# Nanobody variants against peptide-methionine (R)-S-oxide reductase

The target is peptide-methionine (R)-S-oxide reductase from Hymenobacteraceae.

Target sequence: MVRNQKIDPTERQQEEGLYTCSRCGEALFEASKKFEVGSGFPSFWEQVGENVQHQPLDTYGRHRIQLLCHQCKQHLGHLFQDGRTPISVRYCINADAIKLQPE

Starting nanobody, numbered sequentially like the target: QVQLQESGGGLVQAGGSLRLSCAASGTLASIDRIGWYRQAPGKQREWVAGIDKDGTAAYADFVKGRFTISRDNAKNTVFLQMNSLKPEDTAVYYCNRTRTSRRRDELPWGKGTQVTVSS

In silico complex, binder last:
């Protein structure tokens, strides 16, 4: 059953650790900020510091926000509006762009 | 606490080469990922290259095959071989560990080593 409600920061994800850029190793997302959206794309509601660069992108008549690793500029994915998160956005990330560092 | 010290900079003509060294005061093998960074006057420090404990290297796009990072844990040293140098490579070069945890594992920045490429 998919829950359609805002993320409660006190509800801990079972996954722990740190997702890092697969290219350069920069810390990008804490595993505790991951949430399930059913799309097959790892999704997060908060970045580590300012380590994810936002790049406005207009393609095919759509306005999107491309996400890049701030350090190495690897393409990570896109930012979408999502009312389920505390900040009303979702970091939608390509799985091959990140690597989990277990704790 | 492991400290890192840069050396090997200098003045070279465009097209020349330099090899930078990043010497660790403690055990380098305990540090997962080391990076080289550079900072030109009036610009922000930028990542150049990184290498993990397995020897897997990655480079910024502007390197374009001109630099090679390597790691010698027995000598407690990380190297940056810089070939085909251009005037825009002029900067102070630093090495430091890359953040890989929620806790900041950054060491203090060293004095760096000046690389100056004349046209």
């Amino acid at each position: 059953m998919v829950r359609n409600q805002k993320i409660d920061p006190t509800e801990r994800q079972q996954e722990e650790g740190l997702y890092t850029c697969s290219r350069c190793g920069e810390a990008l997302f804490e595993a505790s900020k991951k949430f399930e959206v059913g799309s097959g794309f790892p999704s997060f509601w908060e970045q580590v510091g300012e380590n994810v660069q936002h790049q406005p992108l207009d393609t095919y008549g759509r306005h999107r926000i491309q996400l890049l690793c701030h350090q190495c500029k690897q393409h990570l994915g896109h930012l979408f509006q999502d009312g389920r998160t505390p900040i009303s956005v979702r970091y939608c990330i390509n799985a091959d762009a990140i690597k989990l560092q277990p704790e | 606490q492991v400290q890192l010290q840069e050396s090997g900079g200098g003045l070279v003509q465009a097209g020349g080469s330099l090899r930078l060294s990043c010497a660790a005061s403690g055990t380098l093998a305990s540090i997962d990922r080391i990076g080289w960074y550079r900072q030109a006057p009036g610009k922000q420090r930028e990542w150049v290259a990184g290498i993990d404990k397995d020897g897997t290297a990655a480079y910024a796009d502007f390197v374009k095959g001109r630099f090679t990072i390597s790691r010698d844990n027995a000598k407690n040293t990380v190297f940056l071989q810089m070939n085909s140098l251009k005037p825009e490579d002029t900067a102070v070069y630093y090495c430091n560990r890359t953040r890989t945890s929620r806790r900041r594992d950054e060491l203090p920045w060293g004095k760096g080593t000046q690389v100056t490429v004349s046209s």

All structures and binding outcomes here are computed predictions, not measurements.

## A58F/Y59T

Binder A58 in CDR2 rests against target R23, and neighboring Y59 makes a backbone hydrogen bond to the same arginine. With A58F/Y59T, the binder is predicted to bind far less readily. No reliable pose emerges. Phenylalanine may crowd R23, or Y59's ring may be needed for support.

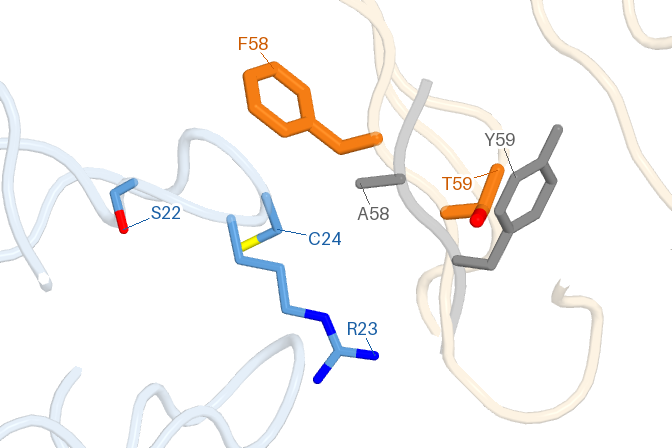
A58F/Y59T near target S22, R23 and C24, with old side chains gray, new ones orange and target residues blue. These views use one predicted model apiece and draw its polar contacts as dashes; the description keeps to bonds found in a majority of the models.

## D32K/R33Y/T98I

In CDR1, D32 grazes target Q101 and R33 lies against target C24 and G25. CDR3's T98 brushes target C24, G25, E26 and Q71. These replacements probably leave the binder binding much less tightly, by prediction. Its placement is uncertain, so contacts cannot identify the cause.

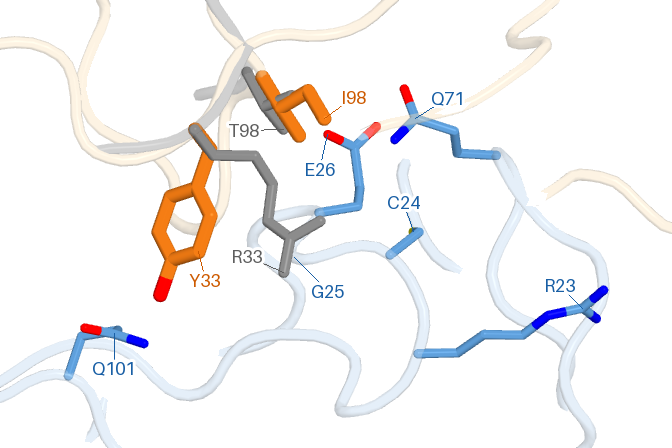
R33Y and T98I laid onto the earlier pose, near target C24, G25 and Q101.

## R33Y/D52W/R103W

Binder R33 meets target C24 and G25, while D52 (CDR2) and R103 (CDR3) have no lasting contact. For this variant, predicted binding is higher, and it becomes the incumbent.

The pose shifts. Y33 keeps the packing and hydrogen-bonds to the target's C24 backbone. W52 bonds to the S22 backbone and covers target S22, G25 and K99, while W103 stays unengaged. Binder W47 also gains target R23, and T98 gains Q101. Aromatics with hydrogen-bond donors plausibly suit this loop, where small residues leave backbone accessible, though no replacement is isolated.

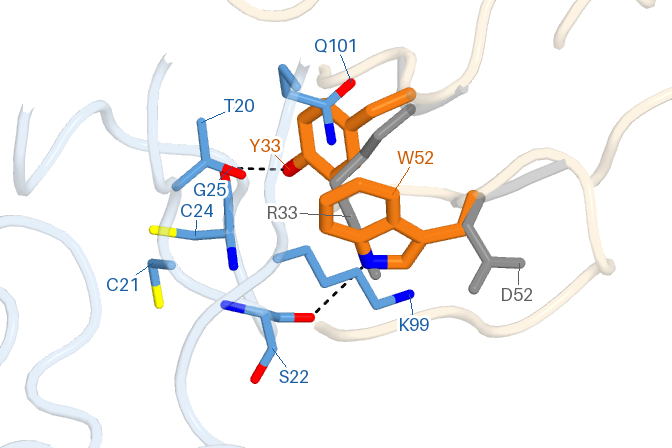
R33Y and D52W near target S22, C24, G25 and K99, with the old binder laid onto the new pose.

## Y33D/Y59E

Binder Y33 holds target C24 and G25, and Y59 has its backbone bond to target R23. With two acids replacing them, the binder is expected to bind far less readily. It finds no dependable pose. Losing both rings may outweigh any attraction to R23.

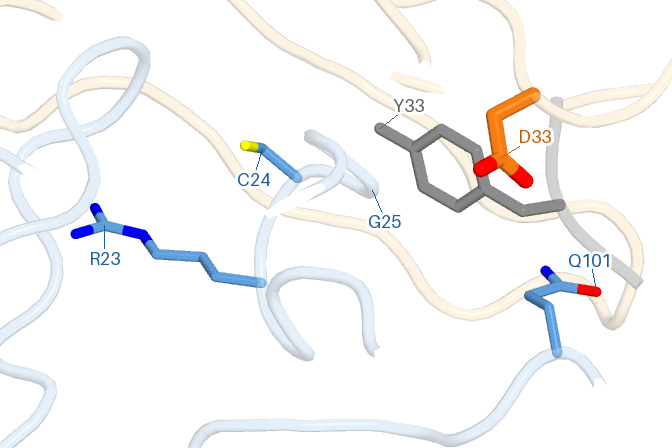
Y33D near target R23, C24 and G25.

## Y33R/R99K

Binder Y33 bonds to the target's C24 backbone, and CDR3's R99 forms a salt bridge with target E26. The pair leaves modelled binding much weaker, with no trustworthy pose. Lysine keeps the charge but lacks arginine's reach, and the shifted pose may depend on Y33.

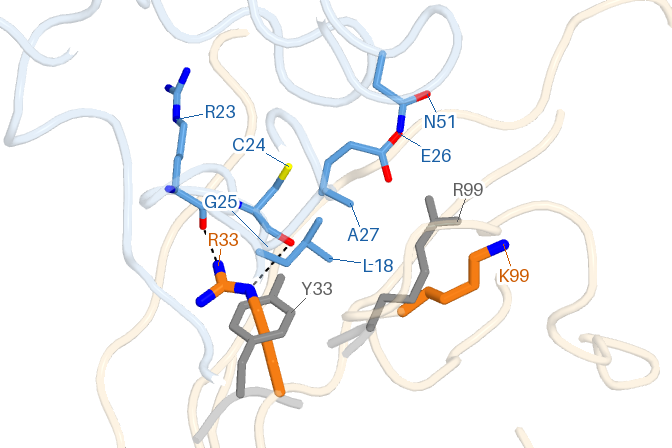
Y33R/R99K near target C24, G25 and E26.

## D32F/T98R

Binder D32 skims target Q101, and T98 sits against it. For D32F/T98R, predicted binding is far lower. The complex is unresolved, perhaps because two larger side chains crowd the same glutamine.

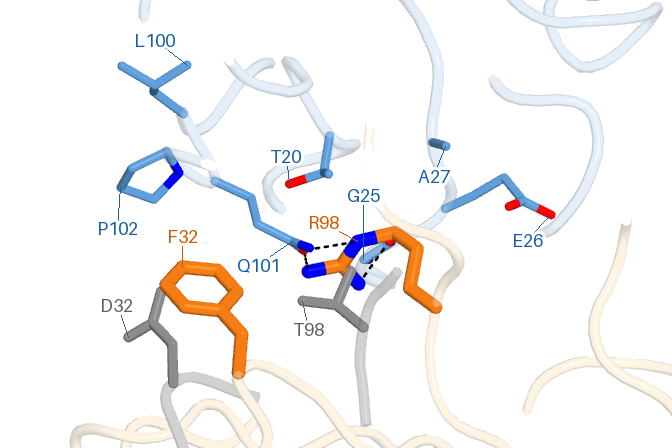
T98R and D32F near target G25, A27 and Q101.

## D32K/T100Y/D105E

Binder D32 lightly touches target Q101. In CDR3, T100 grazes target L18 and D105 has no stable partner. So altered, the binder is predicted to bind far less readily and has no clear pose. Both variants carrying D32K fare badly, which makes it a suspect without isolating it.

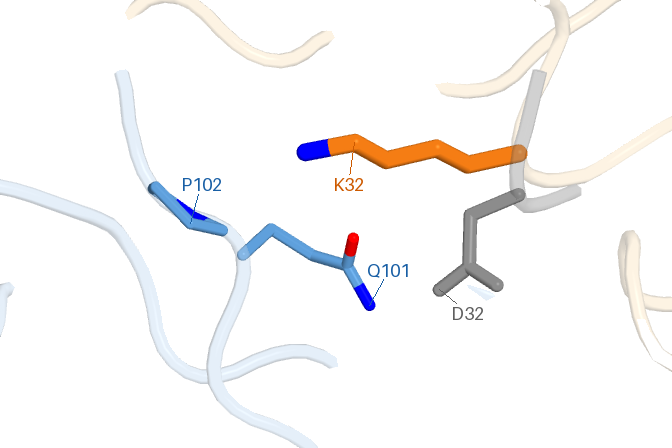
D32K near target Q101 and P102.

## D32N/R102T

Binder D32 again only brushes target Q101, and CDR3's R102 has no steady contact in the incumbent. D32N/R102T leaves the binder binding more tightly in the prediction, and both replacements carry forward.

N32 still only grazes Q101, and T102 is unengaged. Binder Y33 adds a bond to the target's R23 backbone, while T98 loses its packing on Q101. Removing two charges may help the loops settle, but the contacts explain little.

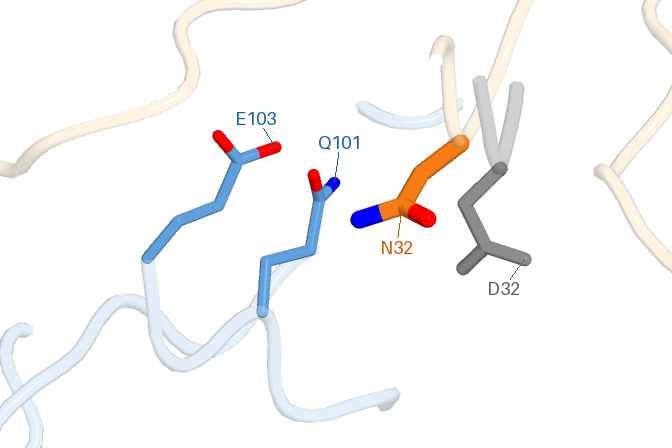
D32N near target Q101 and E103.

## Y59M/R97M/T98D

Binder Y59 has its backbone bond to target R23, CDR3's R97 has no regular partner, and T98 now rests on target G25. For this trio, computed binding is far lower, without a credible pose. D98 could be repelled by target E26, although either methionine might also disturb the binder.

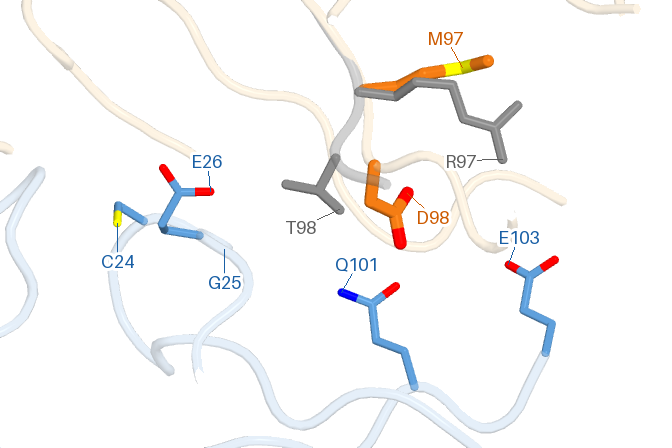
T98D and R97M laid onto the earlier pose, near target G25, E26 and Q101.

## Y33D/Y59F/S101T

Binder Y33 bonds to the target's R23 and C24 backbone, Y59 also bonds to R23, and CDR3's S101 brushes target L18 and E103. With these replacements, the binder is expected to bind less readily.

It docks differently. D33 lands near the like-charged target E50, F59 makes a backbone bond to target S88, and T101 grazes target K33. Losing Y33's hold plausibly releases the original site.

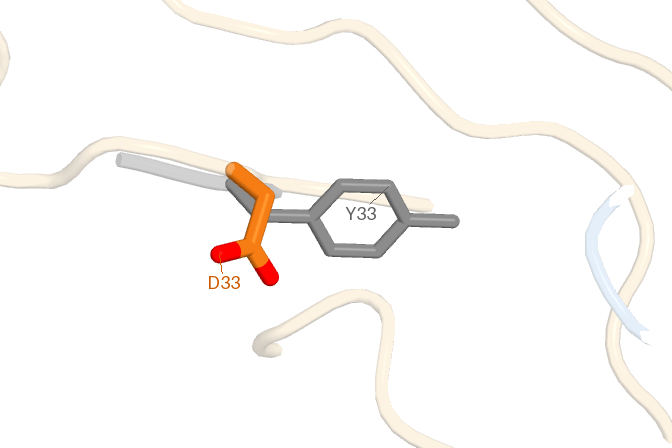
Y33D with the old binder laid onto the new pose, where no target residue is close enough to draw.

## A57P/A58Q/T100Y

In CDR2, A57 has no consistent contact and A58 leans on target R23. Binder T100 now lies against target E103. This combination leaves predicted binding tighter and becomes the incumbent.

Y100 spreads over target L18, A27, E30 and V48 and hydrogen-bonds to E30. Q58 keeps the R23 contact, and P57 stays out of the interface. Binder T102 and W103 now engage target E103. Tyrosine seems well matched to a hydrophobic patch with an acidic edge, though the CDR2 replacements may contribute. Its earlier showing alongside D32K/D105E suggests context matters.

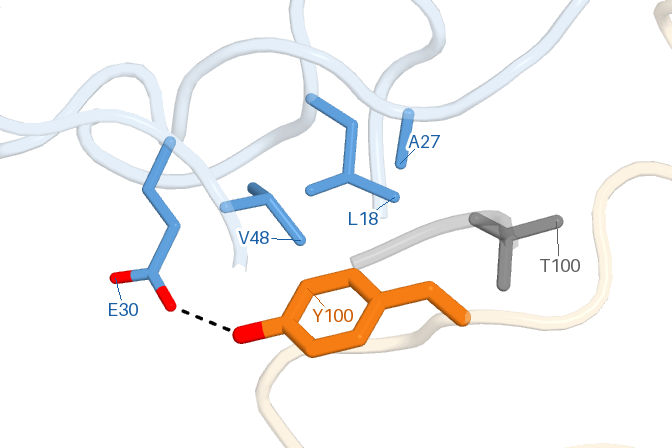
T100Y near target L18, A27, E30 and V48, with the old binder laid onto the new pose.

## Y33L/T98G

Binder Y33 bonds to the target's R23 and C24 backbone. T98 now bonds to target Q101 and the G25 backbone, and touches A27. For Y33L/T98G, predicted binding is far lower, and no pose is convincing. Both hydroxyls are gone, and glycine may loosen CDR3.

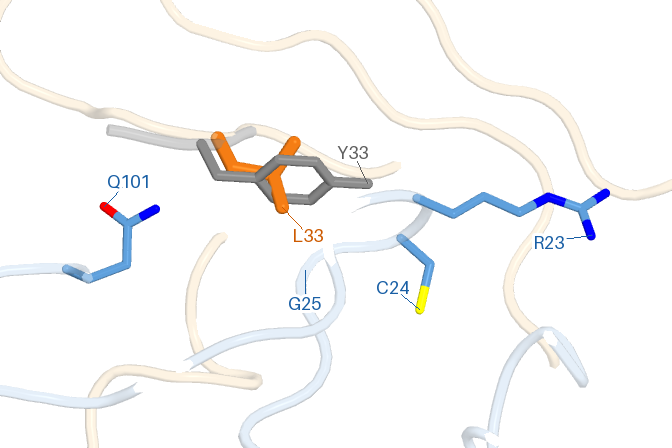
Y33L near target R23, C24 and G25.

## T98V/Y100L/T102L

Binder T98 bonds to target G25 and Q101, Y100 covers the patch around target L18, and T102 touches target E30 and bonds to E103. With nonpolar replacements at all three, the binder is predicted to bind far less readily.

V98 merely rests on G25, L100 moves to target Q101 and E103, and L102 grazes target E26 and A27. Binder N32 gains a bond to Q101 as W52 loses touch with it. Hydrogen bonds from the hydroxyls likely help position CDR3.

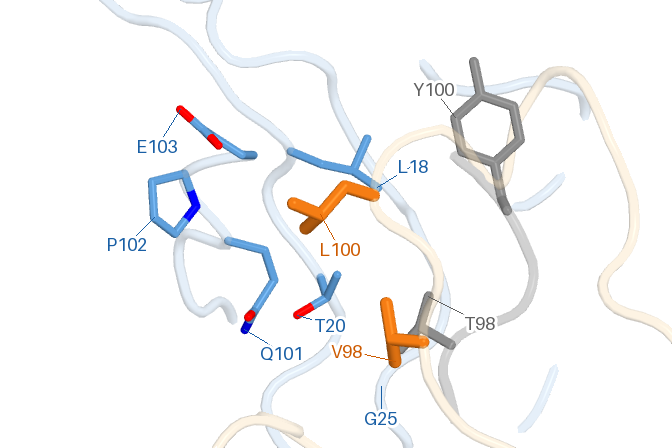
Y100L and T98V near target G25, Q101 and E103, with the old binder laid onto the new pose.

## Y33R/W52D

Binder Y33 and W52 bond to the target backbone from S22 to C24, and W52 also covers target G25, K99 and Q101. Restoring the starting residues leaves modelled binding much weaker, with no settled pose. This supports the aromatic pair's importance without separating their roles.

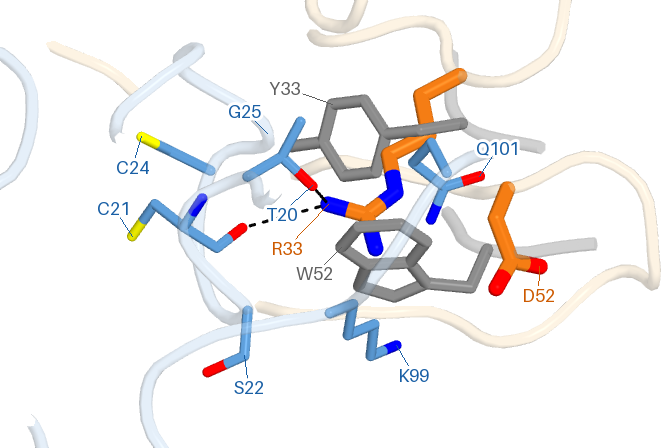
Y33R/W52D near target S22, C24, G25 and K99.

## N32T/W52Y/Q58H

Binder N32 now packs against target Q101, W52 spans target S22, G25, K99 and Q101, and Q58 meets target R23. For this variant, expected binding is far lower.

T32 disengages, and H58 stays on R23. Y52 keeps the S22 bond and K99 contact but misses G25 and Q101. Binder R99 gains a salt bridge to target E26, while Y100 loses its packing on E30. The smaller ring at 52 may cover too little surface.

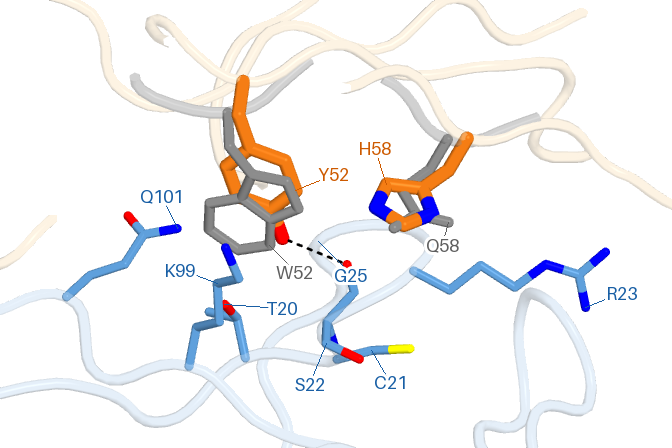
W52Y and Q58H near target S22, R23, G25 and K99.

## Y33W/Y59H/Y100F

Binder Y33 bonds to the target's R23 and C24 backbone, Y59 to R23, and Y100 to target E30. With all three tyrosines exchanged, the binder is predicted to bind far less readily.

W33 lies on R23, C24 and G25 without those bonds, whereas H59 preserves its backbone bond. F100 retains only target A27 and V48. A ring alone appears insufficient at 33, at 100 or at both.

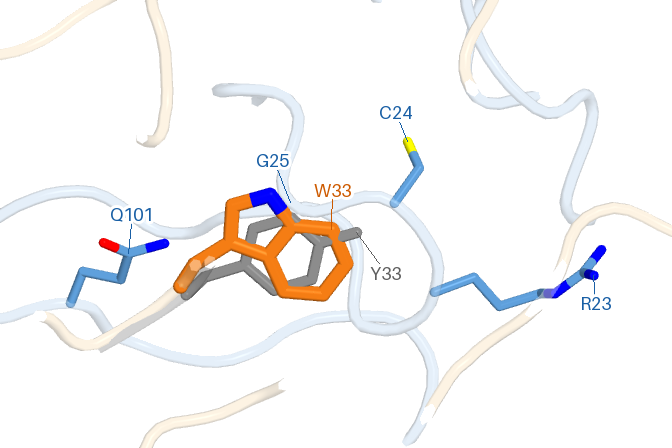
Y33W near target R23, C24 and G25.

## Y100F/T102I

Binder Y100 covers target L18, A27 and V48 and bonds to E30, while T102 bonds to target E103. Y100F/T102I leaves predicted binding much weaker.

F100 moves to target Q101 and E103, and I102 keeps only packing on E30. Binder W103 loses its packing on E103, although N32 gains a bond to Q101. The missing hydroxyls probably anchor CDR3 to the glutamates.

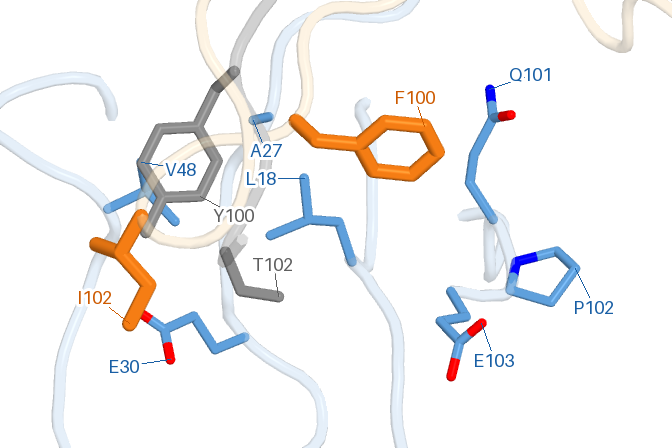
Y100F/T102I near target E30, Q101 and E103.

## What the predictions favor

The best design combines R33Y/D52W/R103W, D32N/R102T and A57P/A58Q/T100Y. It is predicted to bind far better than the start, with a confidently modelled interface.

Final sequence: QVQLQESGGGLVQAGGSLRLSCAASGTLASINYIGWYRQAPGKQREWVAGIWKDGTPQYADFVKGRFTISRDNAKNTVFLQMNSLKPEDTAVYYCNRTRYSTWRDELPWGKGTQVTVSS

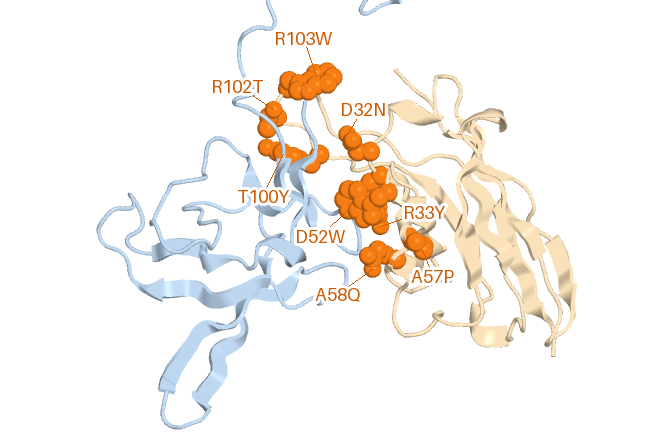
The final complex, with the target pale blue, the binder pale orange and side chains that differ from the start as orange spheres.

On the target's S22 to G25 loop, the predictions favor rings that also donate hydrogen bonds: tyrosine at binder 33 and tryptophan at 52. Binder Q58, Y59 and framework D61 surround target R23, with D61 supplying a salt bridge. Framework W47 covers target R23, C24, Q71 and C72. Neither framework residue is varied.

In CDR3, they favor a small polar threonine at 98 for target G25 and Q101, and tyrosine at 100 for the L18/A27/V48 patch and E30. Binder S101, T102 and W103 all hydrogen-bond to target E103, and a neutral N32 sits against target Q101.

The predictions argue against replacing the hydroxyl-bearing residues at 33, 98, 100 and 102 with nonpolar ones, shrinking W52, putting acids at 33 or 98, or adding bulk at 32. Every variant changes several residues, so each preference is an inference from combinations.